The starting design was a nanobody set against the small ribosomal subunit protein bS6 of Methylibium petroleiphilum, with all three CDR loops and part of its framework touching the target. Both the structures and the effects on binding described here came from prediction, and none was measured.

Target sequence: MRHYEIVLLIHPDQSEQVPAMLERYKGLVTAAGGKVHRVEDWGRRQLAYLINKLAKAHYLCLNIECSKETLLELETGFKFNDAVLRHLTVVKSKAETAPSIMMKAVEREESRKAPQPQEAAA

Starting nanobody, numbered sequentially along the chain: QVQLQESGGGLVQAGGSLRLSCAASGGFSASDVFGWFRQAPGKEREFVAASNWLFGRTYYADSVRGRFTISRDNAKNTVYLEMNSLKPEDTAVYYCAAADPLSEPPRGVDDYDFWGQGTQVTVSS

The two are predicted to dock like this:
């Protein structure tokens, strides 16, 4: 069992399928005796440059603990799913459980939908 | 809480080399942008280098291009700055900084959300 971080870039028109995709990926990991340590949905974001002529992607970040065999099964699924534009996998030395920098930015954006008295005074 | 801790600074003679390390903890993604800045006495903090692994990009200030190399060990959440051919004008406090992975090359101080406390580099003539 090793720790992995996987960043998924999902076609922006497939955002409504993300919950089902996440449940399937998490189920694959847990059914094989692995663990899901952190799941972050970063939402649809502007790309720094185009991927397949798209200017946006739906970003997901998974931190999992699984066997190499389970990882290969996941990655095979990513490669054959047209909704997955790109995936990036990194071996980690430890489980990541605390919110990432990106997730903190997402949470800040969600809180800006409500009035913010300190910032509104400016 | 994201925390950044620099190490590896010190005194070195001109022409020498140093390797700075930045250990990152508390909620990093391997995709996060890491940068190095420096501040000499009496000057503003200036950009040195940055790495955006998600898009495979590295950035350098013109004053250090060809002499400094940024690299990272994503398994250990550690970022490095290898400094070669050091000059007295490289003397400064060096800071590690972090930003979200979607930041387009953040060369400005205001582009970074998290900062280390700094490590002193002194290059004697």

CDR1 lay against the target's strands, where the binder's Ser29 and the backbone of Ala30 hydrogen-bonded to the target's Glu5. CDR2 covered the target's Leu88 and Val90 and reached its loop from Leu47 to Tyr49. CDR3 met the target's Trp42, Arg45, Tyr59 and Met102, while the binder's Val2, Phe28, Asp32 and Phe114 gathered around the target's helical Ile101. Framework residues hydrogen-bonded to the target's Lys92, Ser93 and Glu96. This design was the first baseline, the best so far against which each candidate was compared.

The first candidate combined G27N and A30H in CDR1 and was a poorer predicted binder. Gly27 had made a backbone hydrogen bond with the target's Ile101, and Ala30 had packed on the target's Val90 while bonding to Glu5. The candidate could not be placed with confidence. Larger side chains may have crowded these close backbone approaches, though neither mutation was tested alone.

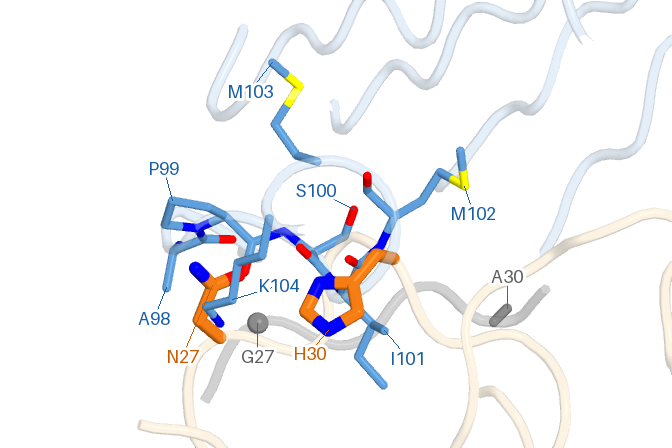
G27N and A30H overlaid on the earlier pose near the target's Ile101 and Met102, with old side chains gray, new ones orange and target residues blue. These views use one predicted model apiece and draw its polar contacts as dashes; the text goes by what most predictions agree on, which may be fewer bonds.

S29R with S31K, also in CDR1, came out behind in the prediction. Ser29 had bonded to the target's Glu5 and packed on its Trp42, while Ser31 only grazed Glu5 and Val7. Positive charges might seem to suit a glutamate, but no reliable pose emerged, perhaps because arginine and lysine were too long for the space.

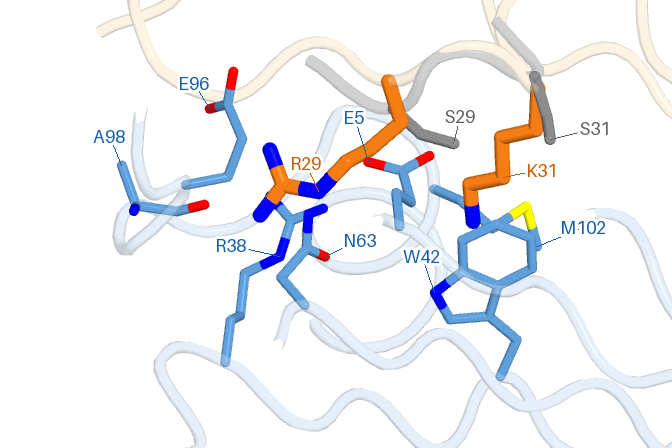
S29R and S31K overlaid on the earlier pose, near the target's Glu5, Arg38 and Trp42.

S29D alone was predicted to weaken binding, and its placement was uncertain. It exchanged a hydroxyl that could donate a hydrogen bond to the target's Glu5 for a carboxylate that would probably repel it.

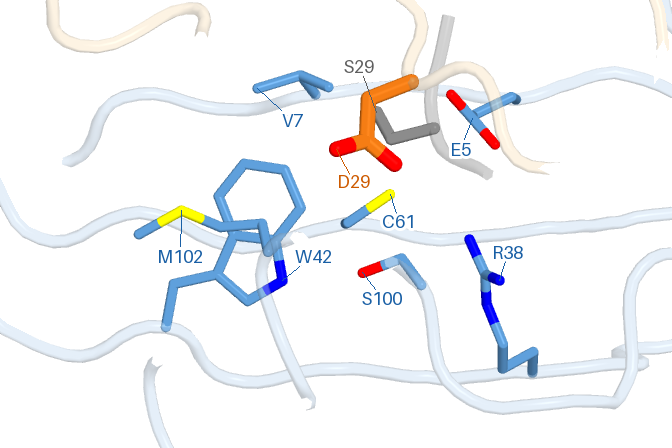
S29D with the target's Glu5, Val7 and Trp42.

Pairing W53L in CDR2 with S103A in CDR3 gave a better predicted binder. Trp53 had packed on the target's Leu88 and Val90, whereas the smaller leucine kept only Leu88. The binder's position 103 made no lasting contact in either form. Leucine may have fitted this nonpolar surface more comfortably, but the contacts did not explain the gain or separate the mutations. Both entered the baseline.

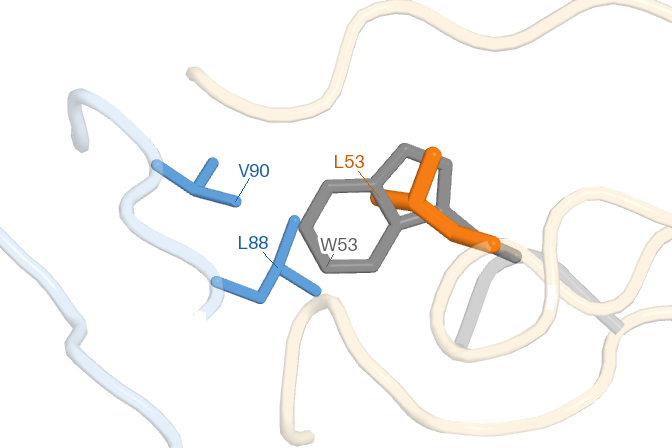
W53L beside the target's Leu88 and Val90.

The next candidate carried D32E in CDR1 with L102I and F114H in CDR3, and it fell far behind in the prediction. The binder's Asp32 and Phe114 had flanked the target's Ile101, and its Leu102 had rested on the target's Arg45, Tyr59 and Met102. No dependable pose remained. A longer acid, a shifted branch point and a more polar ring could each have disturbed the packing around the helix.

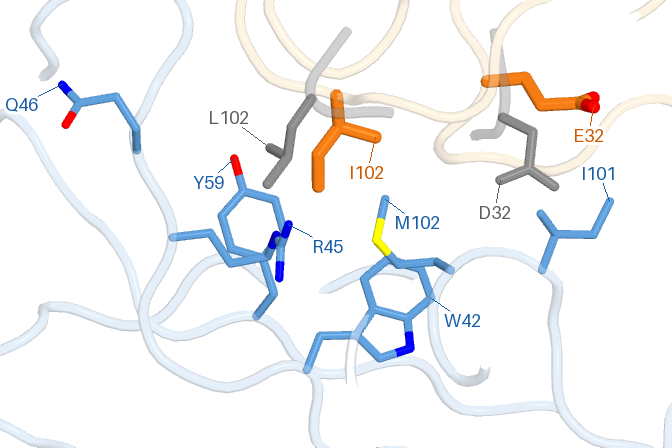
L102I and D32E with the target's Arg45, Tyr59, Ile101 and Met102.

S29T by itself was predicted to weaken binding greatly, and the model could not settle on a pose. Threonine retains the hydroxyl that Ser29 had offered the target's Glu5, so its extra methyl group may have been hard to accommodate in this version of CDR1.

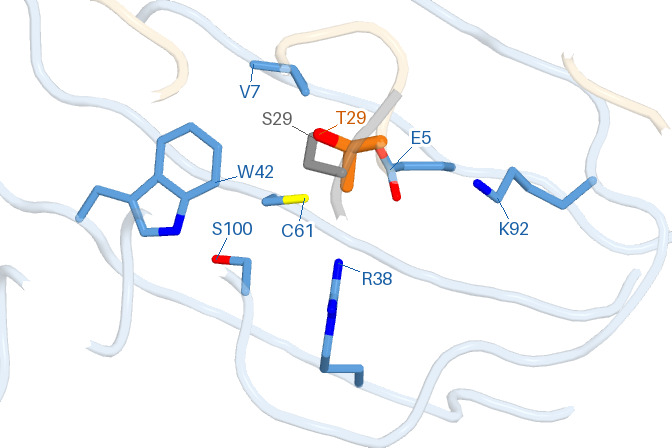
S29T overlaid on the earlier pose, near the target's Glu5, Val7 and Trp42.

S31G in CDR1 together with R57N in CDR2 made a much poorer predicted binder, with no trustworthy placement. Ser31 had only brushed the target's Glu5, Val7 and Leu88, while Arg57 had both packed against and hydrogen-bonded to the target's Tyr49. Glycine may have loosened its loop, and asparagine may have been too short to reach the tyrosine.

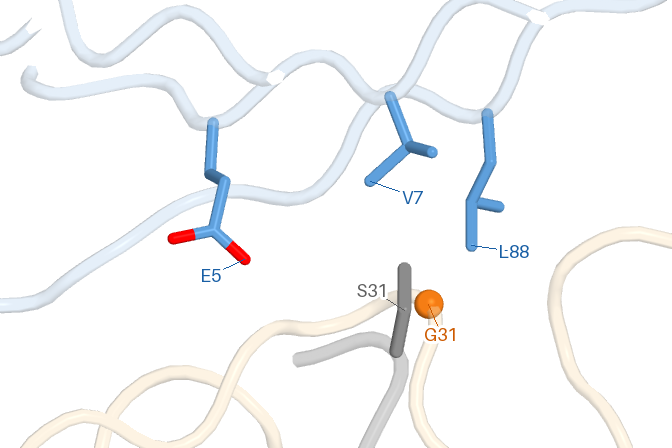
S31G near the target's Glu5, Val7 and Leu88.

A candidate with A30W and F55Y came out far behind in the prediction. Ala30 had sat close against the target's Glu5 and Val90, and Phe55 in CDR2 had packed on the target's Leu47 and Tyr49. With the pose unresolved, either the bulk of tryptophan or a new hydroxyl at a nonpolar contact could have been responsible.

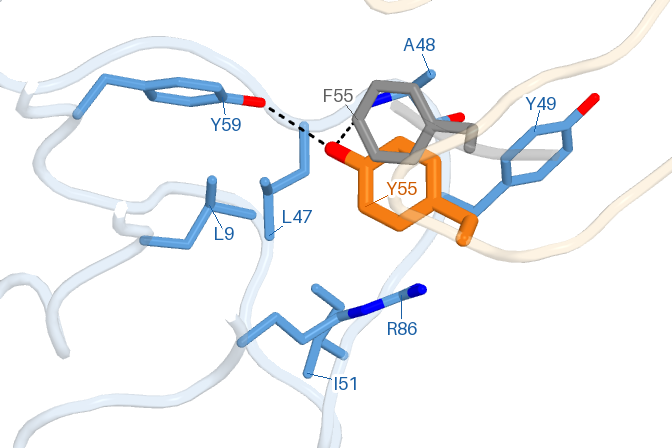
F55Y with the target's Leu47, Ala48, Tyr49 and Ile51.

N52D in CDR2 was predicted to weaken binding sharply and left the pose in doubt. Asn52 had no persistent contact with the target, so the contacts offered no explanation. The amide may have helped to hold the loop's shape.

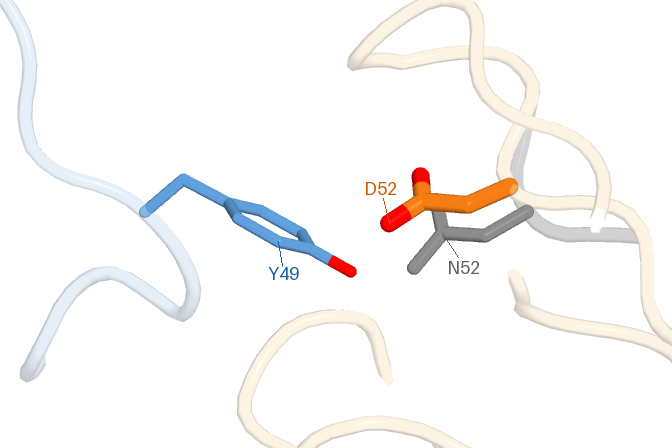
N52D and the target's Tyr49.

S29D, now tried on the baseline containing Leu53 and Ala103, was a far poorer predicted binder. Again no convincing pose formed, consistent with an acid being unwelcome where serine had bonded to the target's Glu5.

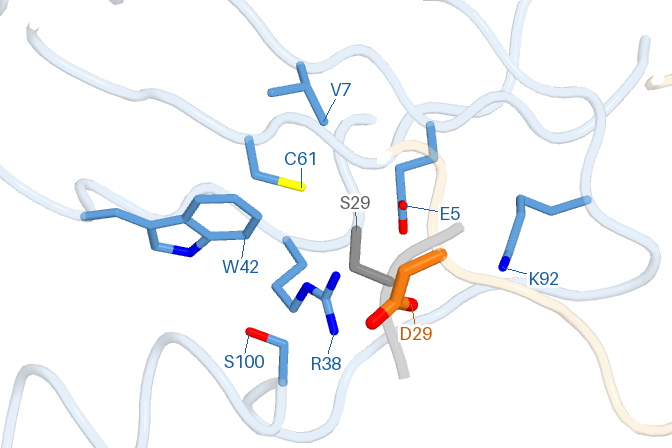
S29D near the target's Glu5, Arg38 and Trp42.

Combining S29T and S31A in CDR1 with P105H in CDR3 was predicted to strengthen binding greatly. Thr29 gave up the hydrogen bond to the target's Glu5 and packed on Trp42. Ala31 packed on the target's Val7 and Trp42, where serine had made only glancing contacts, and His105 lightly touched the target's Tyr49, where proline had made no steady contact. Elsewhere, the binder's Leu54 gained a backbone hydrogen bond to the target's Arg86, and Phe55 reached Ile51. The binder's Asn77 lost its bond to the target's Glu96, Asp100 its packing on Met102, and Pro101 its packing on Trp42.

Because S29T alone had done badly on the same baseline, its effect evidently depended on its companions. Thr29 and Ala31 plausibly formed a compact nonpolar surface together, although a contribution from His105 could not be excluded. All three were carried forward.

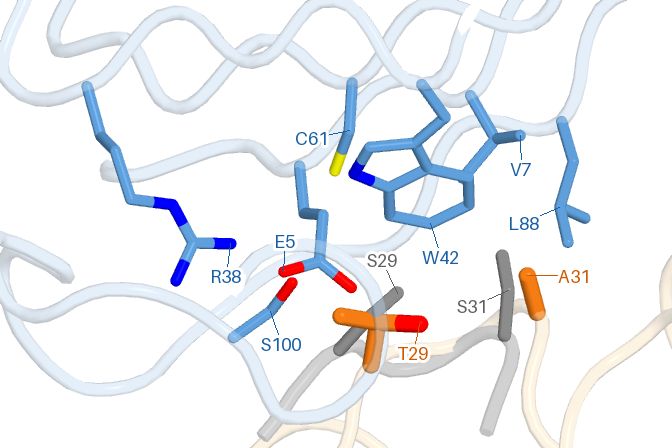
S29T and S31A with the target's Glu5, Val7 and Trp42.

R57H with Y59S in CDR2 came out about level in the prediction. Histidine packed on the target's Tyr49 as arginine had, while serine lost the hydrogen bond that the binder's Tyr59 had made to that residue. The bond therefore seemed dispensable, at least alongside His57. The baseline stayed as it was.

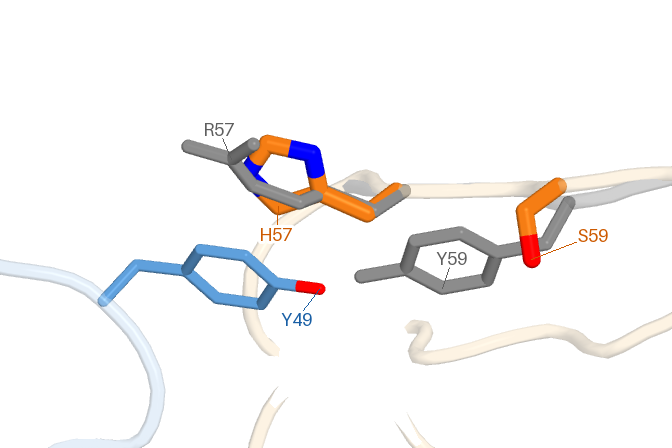
R57H and Y59S beside the target's Tyr49.

F28M in CDR1 yielded a poorer predicted binder. Methionine still packed on the target's Ile101, and the binder's Asp100 and Leu102 even gained packing on the target's Met102. The contacts alone did not account for the loss, but a rigid, flat ring may have supported the isoleucine better than a flexible chain.

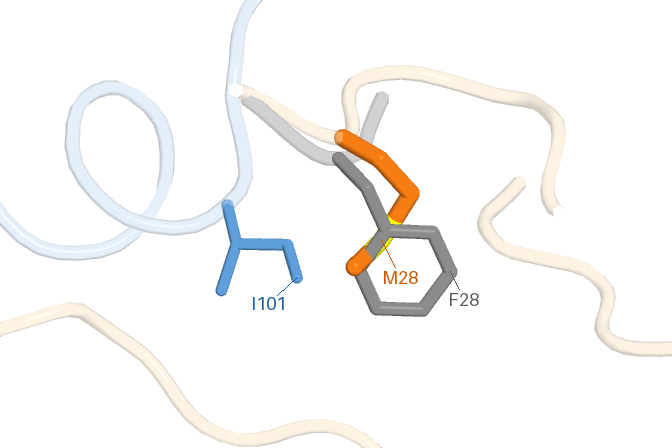
F28M beside the target's Ile101.

D100L in CDR3 came out ahead in the prediction. Aspartate had scarcely reached the target's Met102, whereas leucine packed on both Ile101 and Met102. The binder's Tyr59 also gained packing on the target's Tyr49. Replacing a charge with a hydrocarbon side chain probably suited the nonpolar face of the helix, and Leu100 joined the baseline.

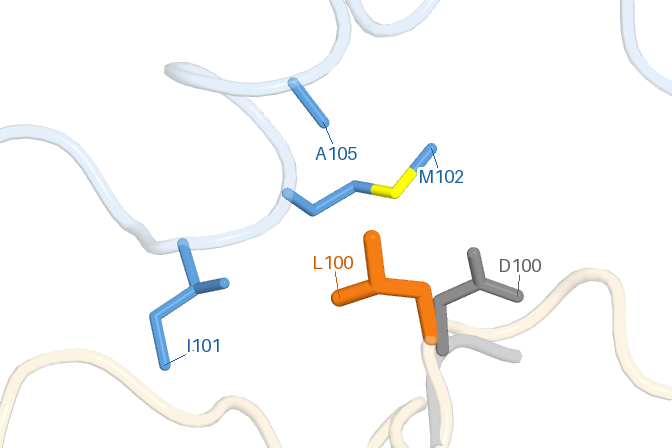
D100L with the target's Ile101, Met102 and Ala105.

L53M left predicted binding essentially unchanged. Methionine packed on the target's Leu88 just as leucine had, although the binder's Tyr59 lost its packing on the target's Tyr49. Either medium-sized nonpolar side chain seemed adequate here, and leucine was retained.

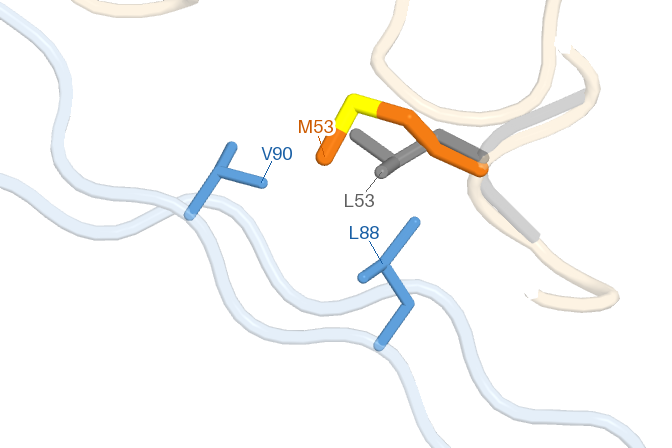
L53M beside the target's Leu88 and Val90.

A30I with A31W in CDR1 was a much poorer predicted binder. Ile30 kept the backbone bond to the target's Glu5 and added Val7 to its packing on Leu88 and Val90. Trp31 extended beyond Val7 and Trp42 to the target's Leu9 and Leu88. However, the binder's Leu54 lost its packing on Val7 and Leu88, and its Tyr59 stopped packing on the target's Tyr49. The enlarged CDR1 appeared to displace CDR2, gaining contacts at a neighbor's expense.

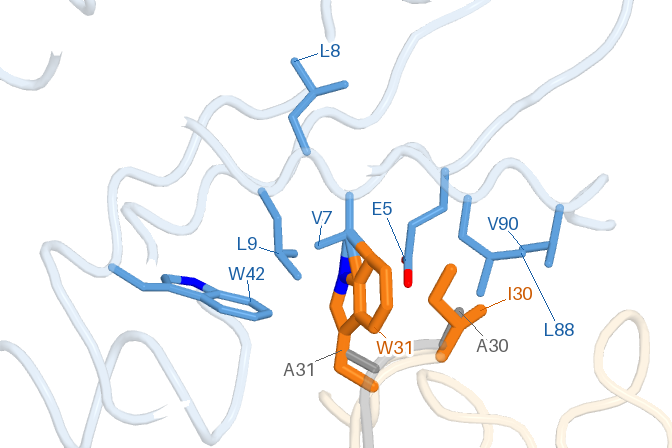
A30I and A31W with the target's Val7, Leu9, Trp42, Leu88 and Val90.

F28S with Y59K was predicted to weaken binding substantially. Ser28 no longer packed on the target's Ile101 and only skimmed Lys92, while Lys59 lost both the packing and the hydrogen bond to the target's Tyr49. New contacts with Tyr49 from the binder's Glu104 and His105 did not compensate. Since F28M had also fallen behind and Y59S had been tolerated alongside R57H, removing the ring at 28 was the likelier cause, though lysine may have added to it.

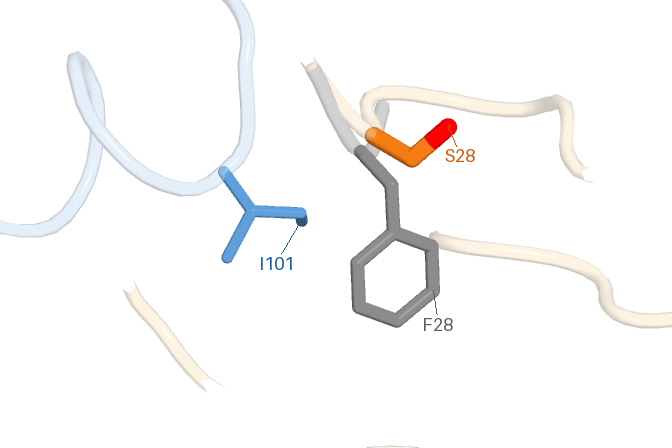
F28S near the target's Ile101.

The best design overall was the baseline established by D100L, carrying S29T, S31A, W53L, D100L, S103A and P105H. It was a far better predicted binder than the start, and its interface was modelled with confidence.

Best design: QVQLQESGGGLVQAGGSLRLSCAASGGFTAADVFGWFRQAPGKEREFVAASNLLFGRTYYADSVRGRFTISRDNAKNTVYLEMNSLKPEDTAVYYCAAALPLAEHPRGVDDYDFWGQGTQVTVSS

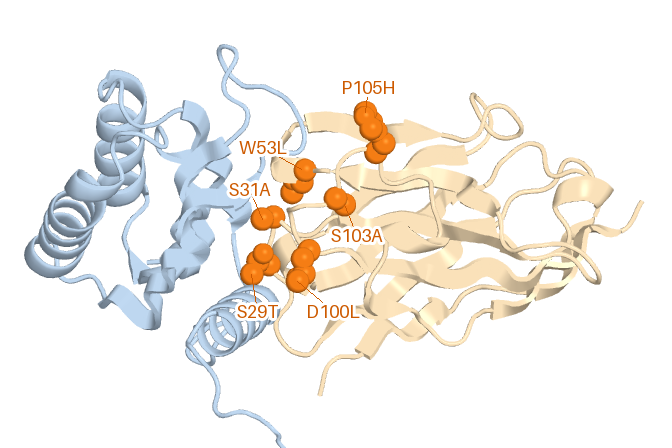
The whole final complex, with the target pale blue, the binder pale orange and side chains that differ from the start as orange spheres.

Taken together, the predictions favored closely fitted nonpolar packing on this target. At its helical Ile101 and Met102, they favored phenylalanine at binder position 28 and leucine over aspartate at 100, supported by Val2, Pro101, Phe114 and the backbone bond from Gly27. On the target's strands around Val7, Trp42, Leu88 and Val90, they favored small CDR1 side chains: alanine at 30, whose backbone bonded to Glu5, and threonine at 29 when accompanied by Ala31 and His105. That arrangement left room for Leu54 and for leucine or methionine at 53. The target's loop around Tyr49 was covered by the binder's Phe55 and accepted some variation at 57 and 59, while the framework kept hydrogen bonds to the target's Lys92 and Ser93.

The predictions argued against charge at binder position 29, aspartate at 52 and loss of the ring at 28. They also disfavored bulky side chains at 30 and 31, although that evidence came only from combined mutations.